# Fitting a nanobody to a bacterial acyl-ACP thioesterase

This site on a bacterial acyl-ACP thioesterase sets aromatic side chains among glutamates and basic residues, across strands and loops. A binder has to cover the nonpolar surfaces while giving nearby polar groups either partners or access to water.

Target sequence: MFYQEDYRPRLADYDRRGRLSYEAILQILETAGSHHSDTVNDSVIAGSQSGIAWILADWHVRIQKRPESGDELHIATWVRGKARAGAILRGFLVTDKSGNEMLRAEARTALYDTERGRPTRISEALFAAYGPEDEAVFEEGAVRLRPQEHYRRAMPLILRRSDIDYNNHVHNTRYMGFALEALPPEAYERDELKELCIAYLKPVKAGDAVTLKYSPVENTHAVAVFAGATPCALMEFA

Starting nanobody (VHH): QVQLQESGGGLVQAGGSLRLSCAASGNTSSVHLMGWYRQAPGKEREFVAAISRSGSIDYADSVKGRFTISRDNAKNTVYLQMNSLKPEDTAVYYCASLVNRYWGQGTQVTVSS

Backbone model:
């Protein structure tokens, strides 16, 4: 089933230039996916309280046209299919009122048994309830991110209390904001990222010694979030 | 490549009906979510209706209850049945393959008062 909704961005969704922030893009897409889950009685909140949780594994976002002040968004999302280790692929398309593409995305999520501490498979009944649509967002297949052997720069990141969710972990949407802090000033000020790839490897917890590492890689910006020596998130932007 | 060809436009009096067709040809394995947009003179193009290959449907509020979208997957054709037409429905109607971004050339619908 294609789940569809309209969204009028809130004032807080815009950056200082009146453009939809990269963090807001991820939040809006995640929220649309959550609304779809509600329509099939797969509430994220109820699931997390019963020992079953959806874990976001990665994003691939491609921005054709950055949404600006005054734009109203039309969001389509669908479960596309299954991936390895019980993961689910979800597609997204965002258009303006005229049907012009603004951005597209694919997310990979996994169902996690919190009681046993391991991934679990979605039931065939729940998967069927989503009404999967075999429509790919990207032709080039899954993007796999690897840590760089060397990073040009590293900086400590001091976590704020507001970065931590109720599970004592950094909220998934915060990593994009951390990555923006790691960008070279001219890349940050240009504000022209068109391709966002994010992989969530391990949660960062309150009290972890966090380091942002940055390197340019050809035409991309590679950012990694480390807790000690452990890579927790990998991000590549172009 | 996919080509989309609209047909069924024309002149009709208010309260009348028209049926639009959109035939997809070429590499049609990629046309899953299809829909209709319209553009009235001096206005921006706007969403009308969408239908997926599996039969999921969405309508703009302005056409709910008056327009019906349907699909024949064997013919790769999408239909728009337009009933109780109003002068405000006057526009060029475009067929689209939404995810793969193919657009038809448009068909004129004119509703006289």
């Amino acid at each position: 089933m294609f789940y569809q909704e309209d969204y009028r961005p809130r004032l807080a969704d815009y950056d200082r230039r009146g453009r939809l922030s990269y963090e807001a893009i991820l939040q809006i897409l995640e929220t649309a996916g959550s609304h779809h889950s509600d329509t099939v009685n797969d509430s994220v909140i109820a699931g997390s309280q019963s020992g079953i949780a959806w874990i976001l594994a990665d994003w691939h976002v491609r921005i054709q046209k950055r949404p600006e002040s005054g734009d109203e968004l039309h969001i389509a999302t669908w479960v596309r299919g299954k991936a390895r280790a019980g993961a689910i692929l979800r597609g997204f398309l965002v258009t303006d009122k005229s049907g012009n593409e603004m951005l597209r995305a694919e997310a990979r999520t996994a169902l996690y048994d919190t009681e046993r501490g391991r991934p679990t498979r979605i039931s065939e009944a729940l998967f069927a309830a989503y009404g999967p649509e075999d429509e790919a967002v990207f032709e080039e297949g899954a993007v796999r991110l690897r840590p760089q052997e060397h990073y040009r720069r590293a900086m400590p990141l001091i976590l704020r209390r507001s970065d931590i969710d109720y599970n004592n972990h950094v909220h998934n949407t915060r990593y994009m904001g951390f990555a923006l802090e790691a960008l070279p000033p001219e890349a940050y000020e240009r504000d022209e990222l068109k391709e966002l790839c994010i992989a969530y490897l391990k949660p960062v917890k309150a009290g972890d010694a966090v380091t942002l590492k940055y390197s340019p890689v050809e035409n991309t910006h590679a950012v990694a979030v480390f807790a000690g020596a452990t890579p927790c998130a990998l991000m590549e932007f172009a | 490549q996919v080509q989309l060809q609209e047909s069924g436009g024309g002149l009709v009096q208010a309260g009348g009906s028209l049926r639009l067709s959109c035939a997809a040809s070429g590499n049609t394995s990629s046309v899953h979510l299809m829909g209709w947009y319209r553009q009235a003179p001096g206005k921006e193009r706007e969403f009308v209706a969408a239908i997926s290959r599996s039969g999921s449907i969405d309508y703009a509020d302005s056409v709910k209850g008056r327009f019906t979208i349907s699909r024949d997957n064997a013919k790769n054709t999408v239909y728009l049945q337009m009933n109780s037409l109003k002068p405000e429905d006057t526009a060029v109607y475009y067929c689209a393959s939404l995810v793969n971004r193919y657009w038809g050339q448009g068909t004129q619908v004119t509703v006289s008062s």

Residues are numbered sequentially along each chain, not by an antibody scheme. Every structure and every effect on binding here is computed, not measured. Each trial alters the best design so far, the incumbent, and is compared with it.

## The loops facing the target's aromatic residues

Trial 1 makes the CDR3 replacement V99A, which is predicted to weaken binding. The binder's valine rests against target W78 and E135, and its backbone hydrogen-bonds to target R104. With alanine, the complex cannot be modelled reliably. The lost methyl groups probably supply useful nonpolar contact, and valine stays.

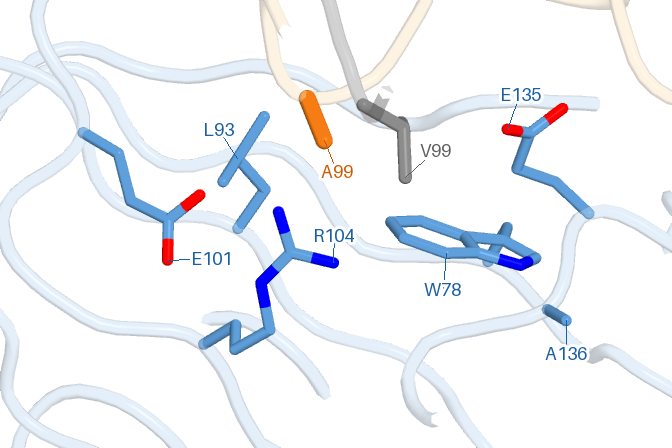
V99A near target W78, R104 and E135, with the old side chain gray, the new one orange and target residues blue. In every panel, a dashed line is a polar contact in that particular model; the discussion ignores those that don't recur across predictions.

In trial 2, S52Y in CDR2 is strongly disfavored by the calculation. The binder's small serine lies against target F2, whereas the tyrosine variant has no dependable placement. An aromatic pair might seem attractive, but there may be too little room for another ring here.

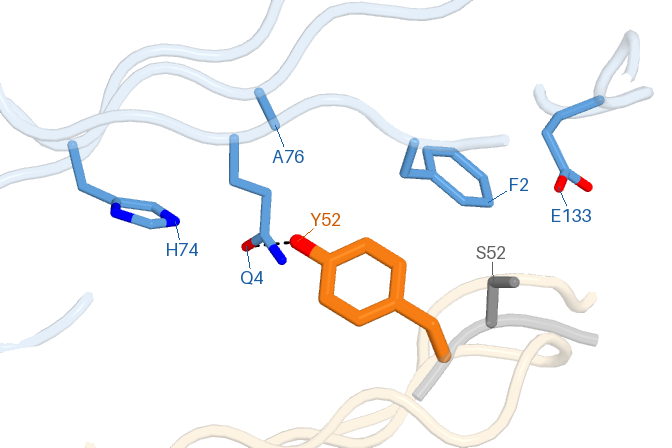
S52Y with target F2, Q4 and E133.

Trial 3, V99P, is expected to reduce affinity sharply. No trustworthy complex emerges to replace the one in which valine meets target W78 and E135. Proline is also nonpolar, but it restricts the backbone and lacks an amide hydrogen, so it may distort the stretch that bonds to target R104.

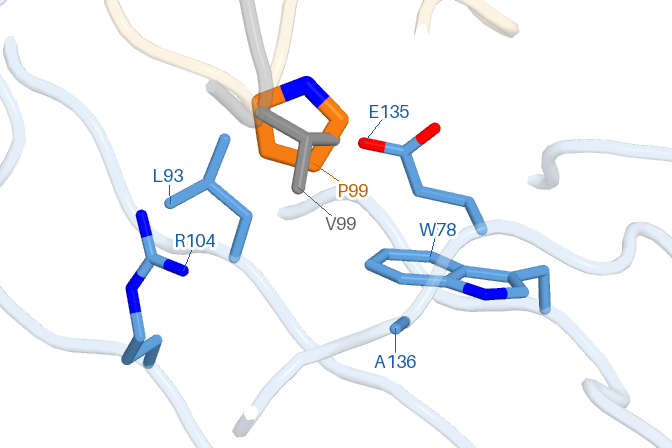
V99P with target W78, R104 and E135.

The CDR1 replacement L33M, in trial 4, is predicted to leave binding essentially unchanged. Like leucine, methionine touches target F2 and hydrogen-bonds through its backbone to target E135. These similarly sized nonpolar side chains appear interchangeable, and the starting design remains the incumbent.

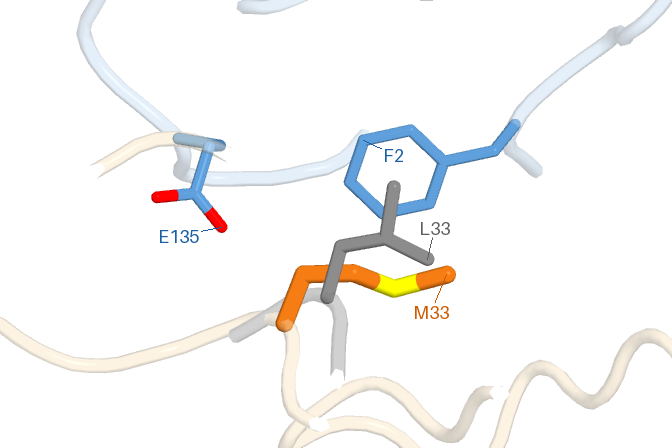
L33M with target F2 and E135.

Trial 5 combines D58N, V99Y and R101H, and is computed to be highly unfavorable. In the incumbent, D58 contacts target Q4, V99 sits against target W78, and R101 hydrogen-bonds to the backbone of target G99. The variant's position is too uncertain to trace these contacts. Tyrosine may be too bulky, but no single replacement can be blamed.

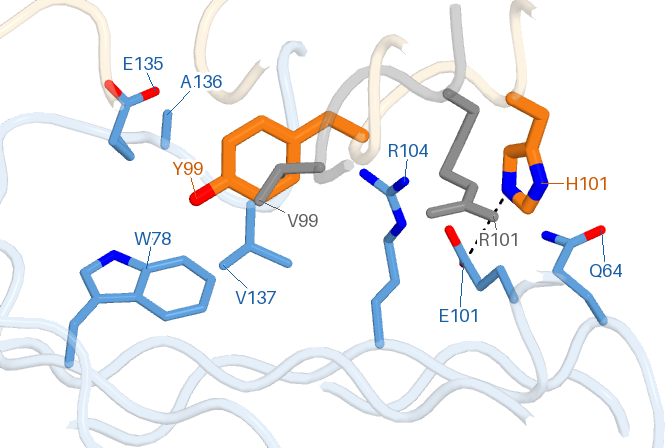
V99Y and R101H with target W78, E101, R104 and E135.

## CDR1, CDR3 and the target's acidic loop

In trial 6, H32G in CDR1 is expected to enhance affinity greatly. Histidine leans on target E135, while glycine hydrogen-bonds to it through the backbone. Removing the side chain plausibly lets the main chain approach more closely or adopt a better conformation.

Elsewhere, binder R101 trades its hydrogen bond to target G99 for a salt bridge with target E101, though it also nears the like-charged target R104. Binder D58 loses touch with target Q4. This design becomes the incumbent.

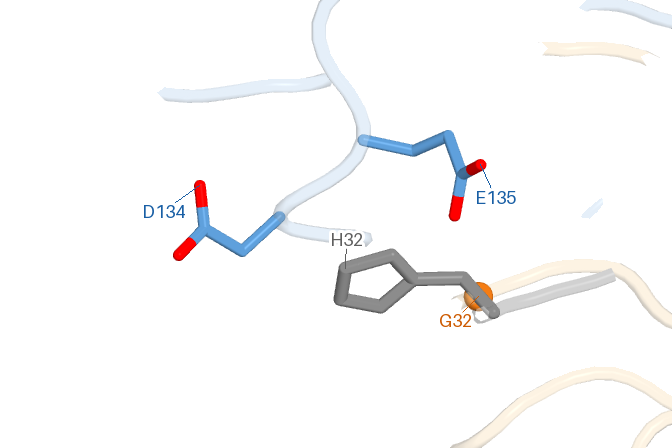
H32G with target D134 and E135.

Trial 7 introduces G32A, L33N and S52A, together predicted to weaken binding considerably. Binder positions 32 and 33 keep their backbone bonds to target E135, which the new A32 also touches. N33 still meets target F2, but offers the ring a polar amide. A52 retains contact with F2 while losing the hydrogen bond that serine makes to target E133 in the incumbent. Any of these could contribute, and the incumbent stands.

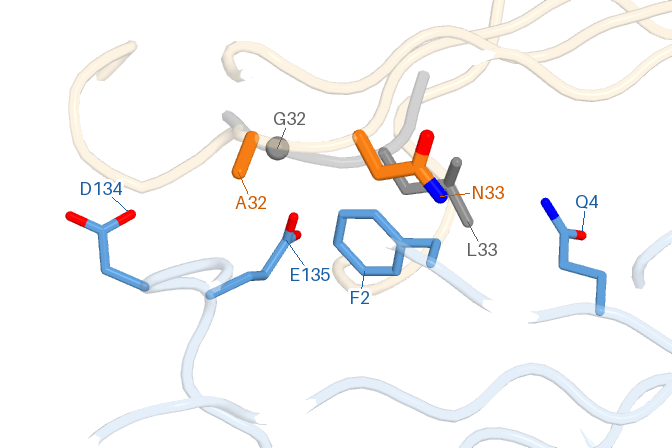
L33N and G32A with target F2, D134 and E135.

L98K in CDR3, the subject of trial 8, is heavily disfavored by the calculation. The binder's leucine only grazes target L93, T95, G99, E101 and R104, while lysine forms a hydrogen bond to target Q4. That bond may not repay the cost of pulling a charge from water into partly nonpolar surroundings.

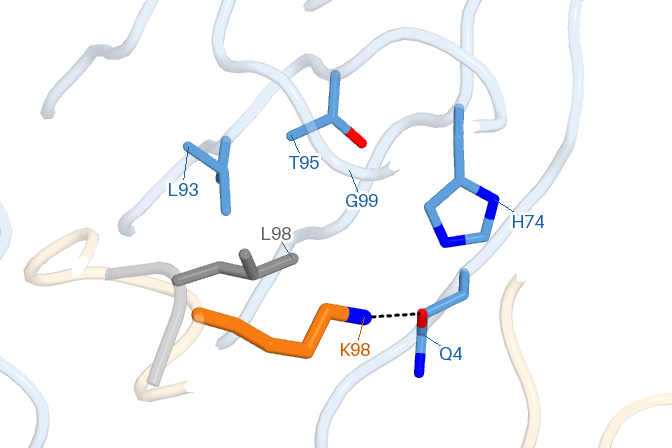
L98K with target Q4, L93 and T95.

Trial 9 tests V99R, which is expected to reduce affinity steeply. The incumbent's valine touches target W78, E135 and V137, but the arginine variant yields no credible arrangement. Arginine could in principle pair with E135, yet it is long and shares the charge of nearby target R104. With the earlier trials, this suggests a spot closely matched to valine's size and shape.

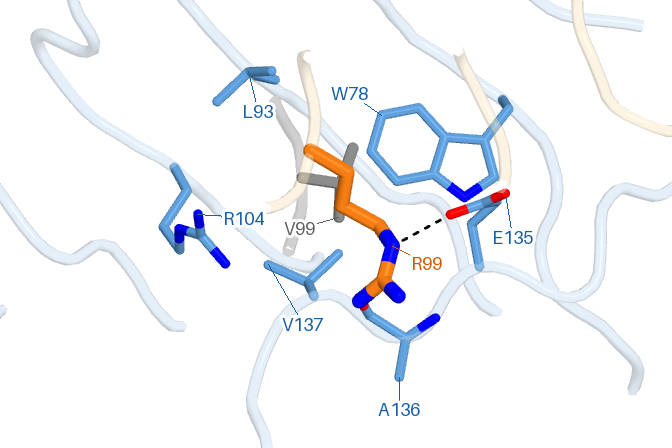
V99R with target W78, R104, E135 and V137.

Trial 10, L33F, is predicted to strengthen binding. Leucine touches target F2, while phenylalanine reaches F2, W78, E133 and E135, although the backbone bond to E135 disappears. A broad, flat ring seems to span the target's aromatic residues in a way that neither leucine nor methionine does.

Binder S56 gains a hydrogen bond to the backbone of target F2, and D58 returns to target Q4 with a hydrogen bond. Binder S52 loses contact with F2, and R101 moves away from target R104. F33 joins G32 in the incumbent.

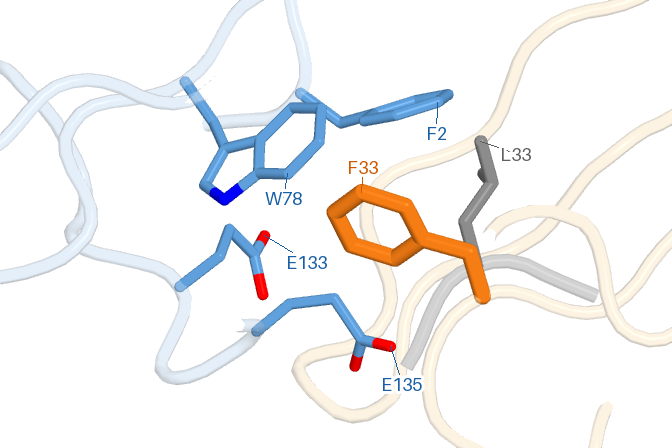
L33F with target F2, W78, E133 and E135.

## CDR2 and the target's N terminus

In trial 11, D58Y is computed to be very unfavorable. Tyrosine still touches target Q4 but loses aspartate's hydrogen bond to it. Binder F33 also slips from target W78 and E133, and S56 loses its bond to target F2. The bulky ring probably displaces its neighbors, so aspartate is kept.

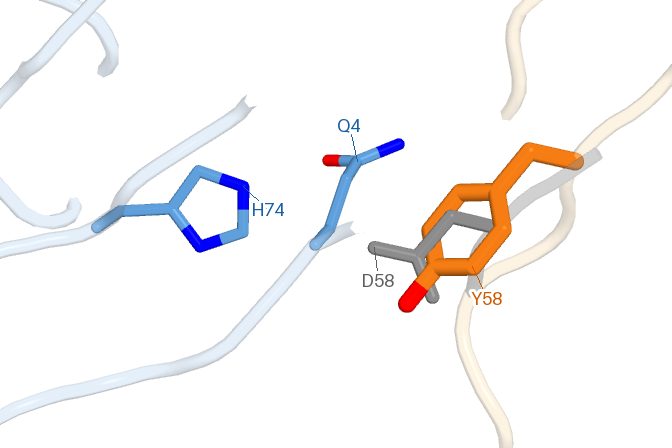
D58Y with target Q4 and H74.

Trial 12 brings together S54R, D58Q and N100S, a combination favored by the calculation. At binder position 54, serine's hydrogen bond to target E133 gives way to an arginine that lies along target P132 and E133 and bonds to the P132 backbone. Q58 lacks aspartate's hydrogen bond to target Q4 but touches both Q4 and F2. Binder position 100 only brushes target E135, before and after.

Binder A50 and S52 also gain contact with target F2, and framework E44 forms a salt bridge with target K97. Fuller coverage of F2 may help, but the gain cannot be assigned to one replacement. All three enter the incumbent.

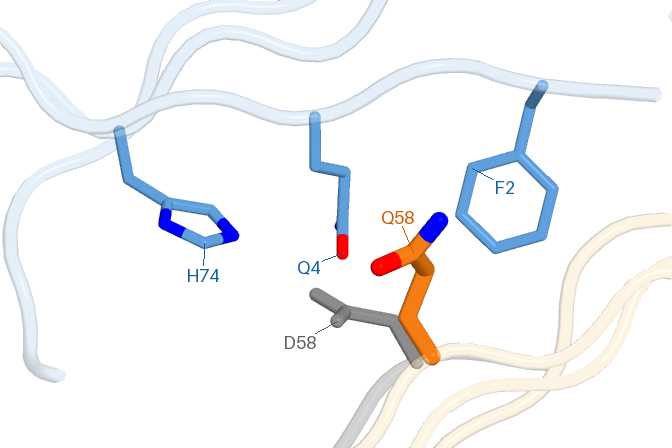
D58Q with target F2, Q4 and H74.

I51Y, in trial 13, is expected to reduce affinity substantially. The binder's isoleucine hardly reaches target F2, and the tyrosine variant cannot be placed with assurance. The contacts do not explain the loss. This position usually faces into the nanobody, so a larger ring might disturb the support for CDR2.

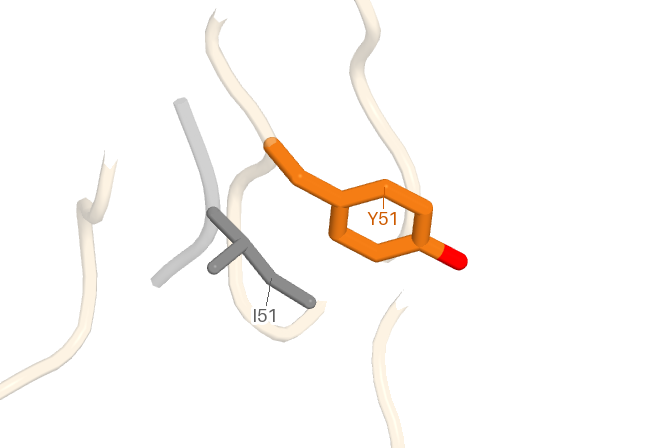
I51Y, with no target residue close enough to be drawn.

Trial 14 makes S52N, S56R and R101K, which are predicted to weaken binding severely. In the incumbent, S52 touches target F2 and bonds to target E133, while S56 lies against target M1 and F2 and bonds to the F2 backbone. R101 pairs with target E101 and again bonds to target G99, with R104 close by. The variant gives no reliable complex. Larger residues may crowd F2, and lysine may not reproduce arginine's bonding, but the effects cannot be separated.

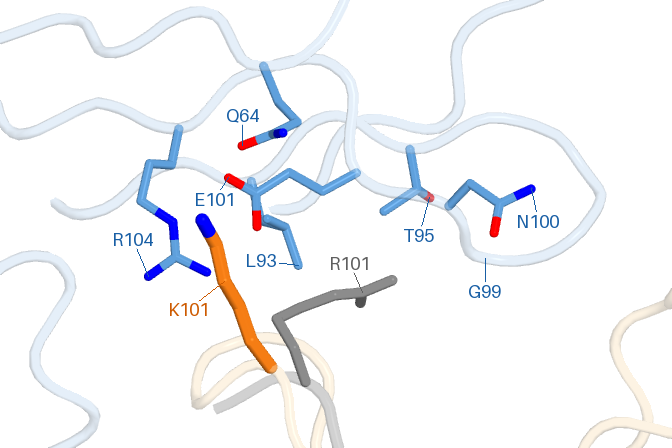
R101K with target G99, E101 and R104.

## The whole interface

The best design is the incumbent from trial 12, carrying H32G, L33F, S54R, D58Q and N100S. It is predicted to bind much more strongly than the starting nanobody, and its interface is modelled with confidence.

Final sequence: QVQLQESGGGLVQAGGSLRLSCAASGNTSSVGFMGWYRQAPGKEREFVAAISRRGSIQYADSVKGRFTISRDNAKNTVYLQMNSLKPEDTAVYYCASLVSRYWGQGTQVTVSS

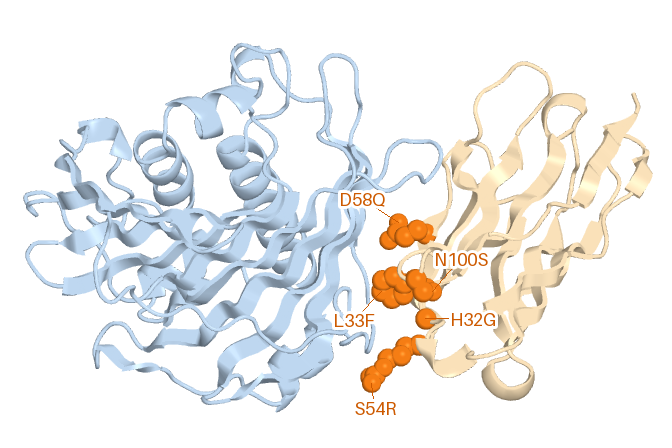
The final complex, with the target pale blue, the binder pale orange and side chains that differ from the start as orange spheres.

The predictions favor a binder with glycine at 32, phenylalanine at 33 spanning target F2 and W78, and valine at 99 against target W78 and V137. Small residues at binder 50, 52 and 56 surround F2, with the serines adding hydrogen bonds. R54 and Q58 suit the edges of this patch, though they are favored only as part of a combination.

Binder R101 supplies a positive partner for target E101. Framework Y37, E44, R45 and W103, never varied here, hold the target loop from K97 to N100.

The calculations argue against tyrosine at binder 51, 52 or 58, lysine at 98, and shrinking, rigidifying or charging position 99. Added bulk is favored where it appears to extend contact without crowding neighbors, as at position 33.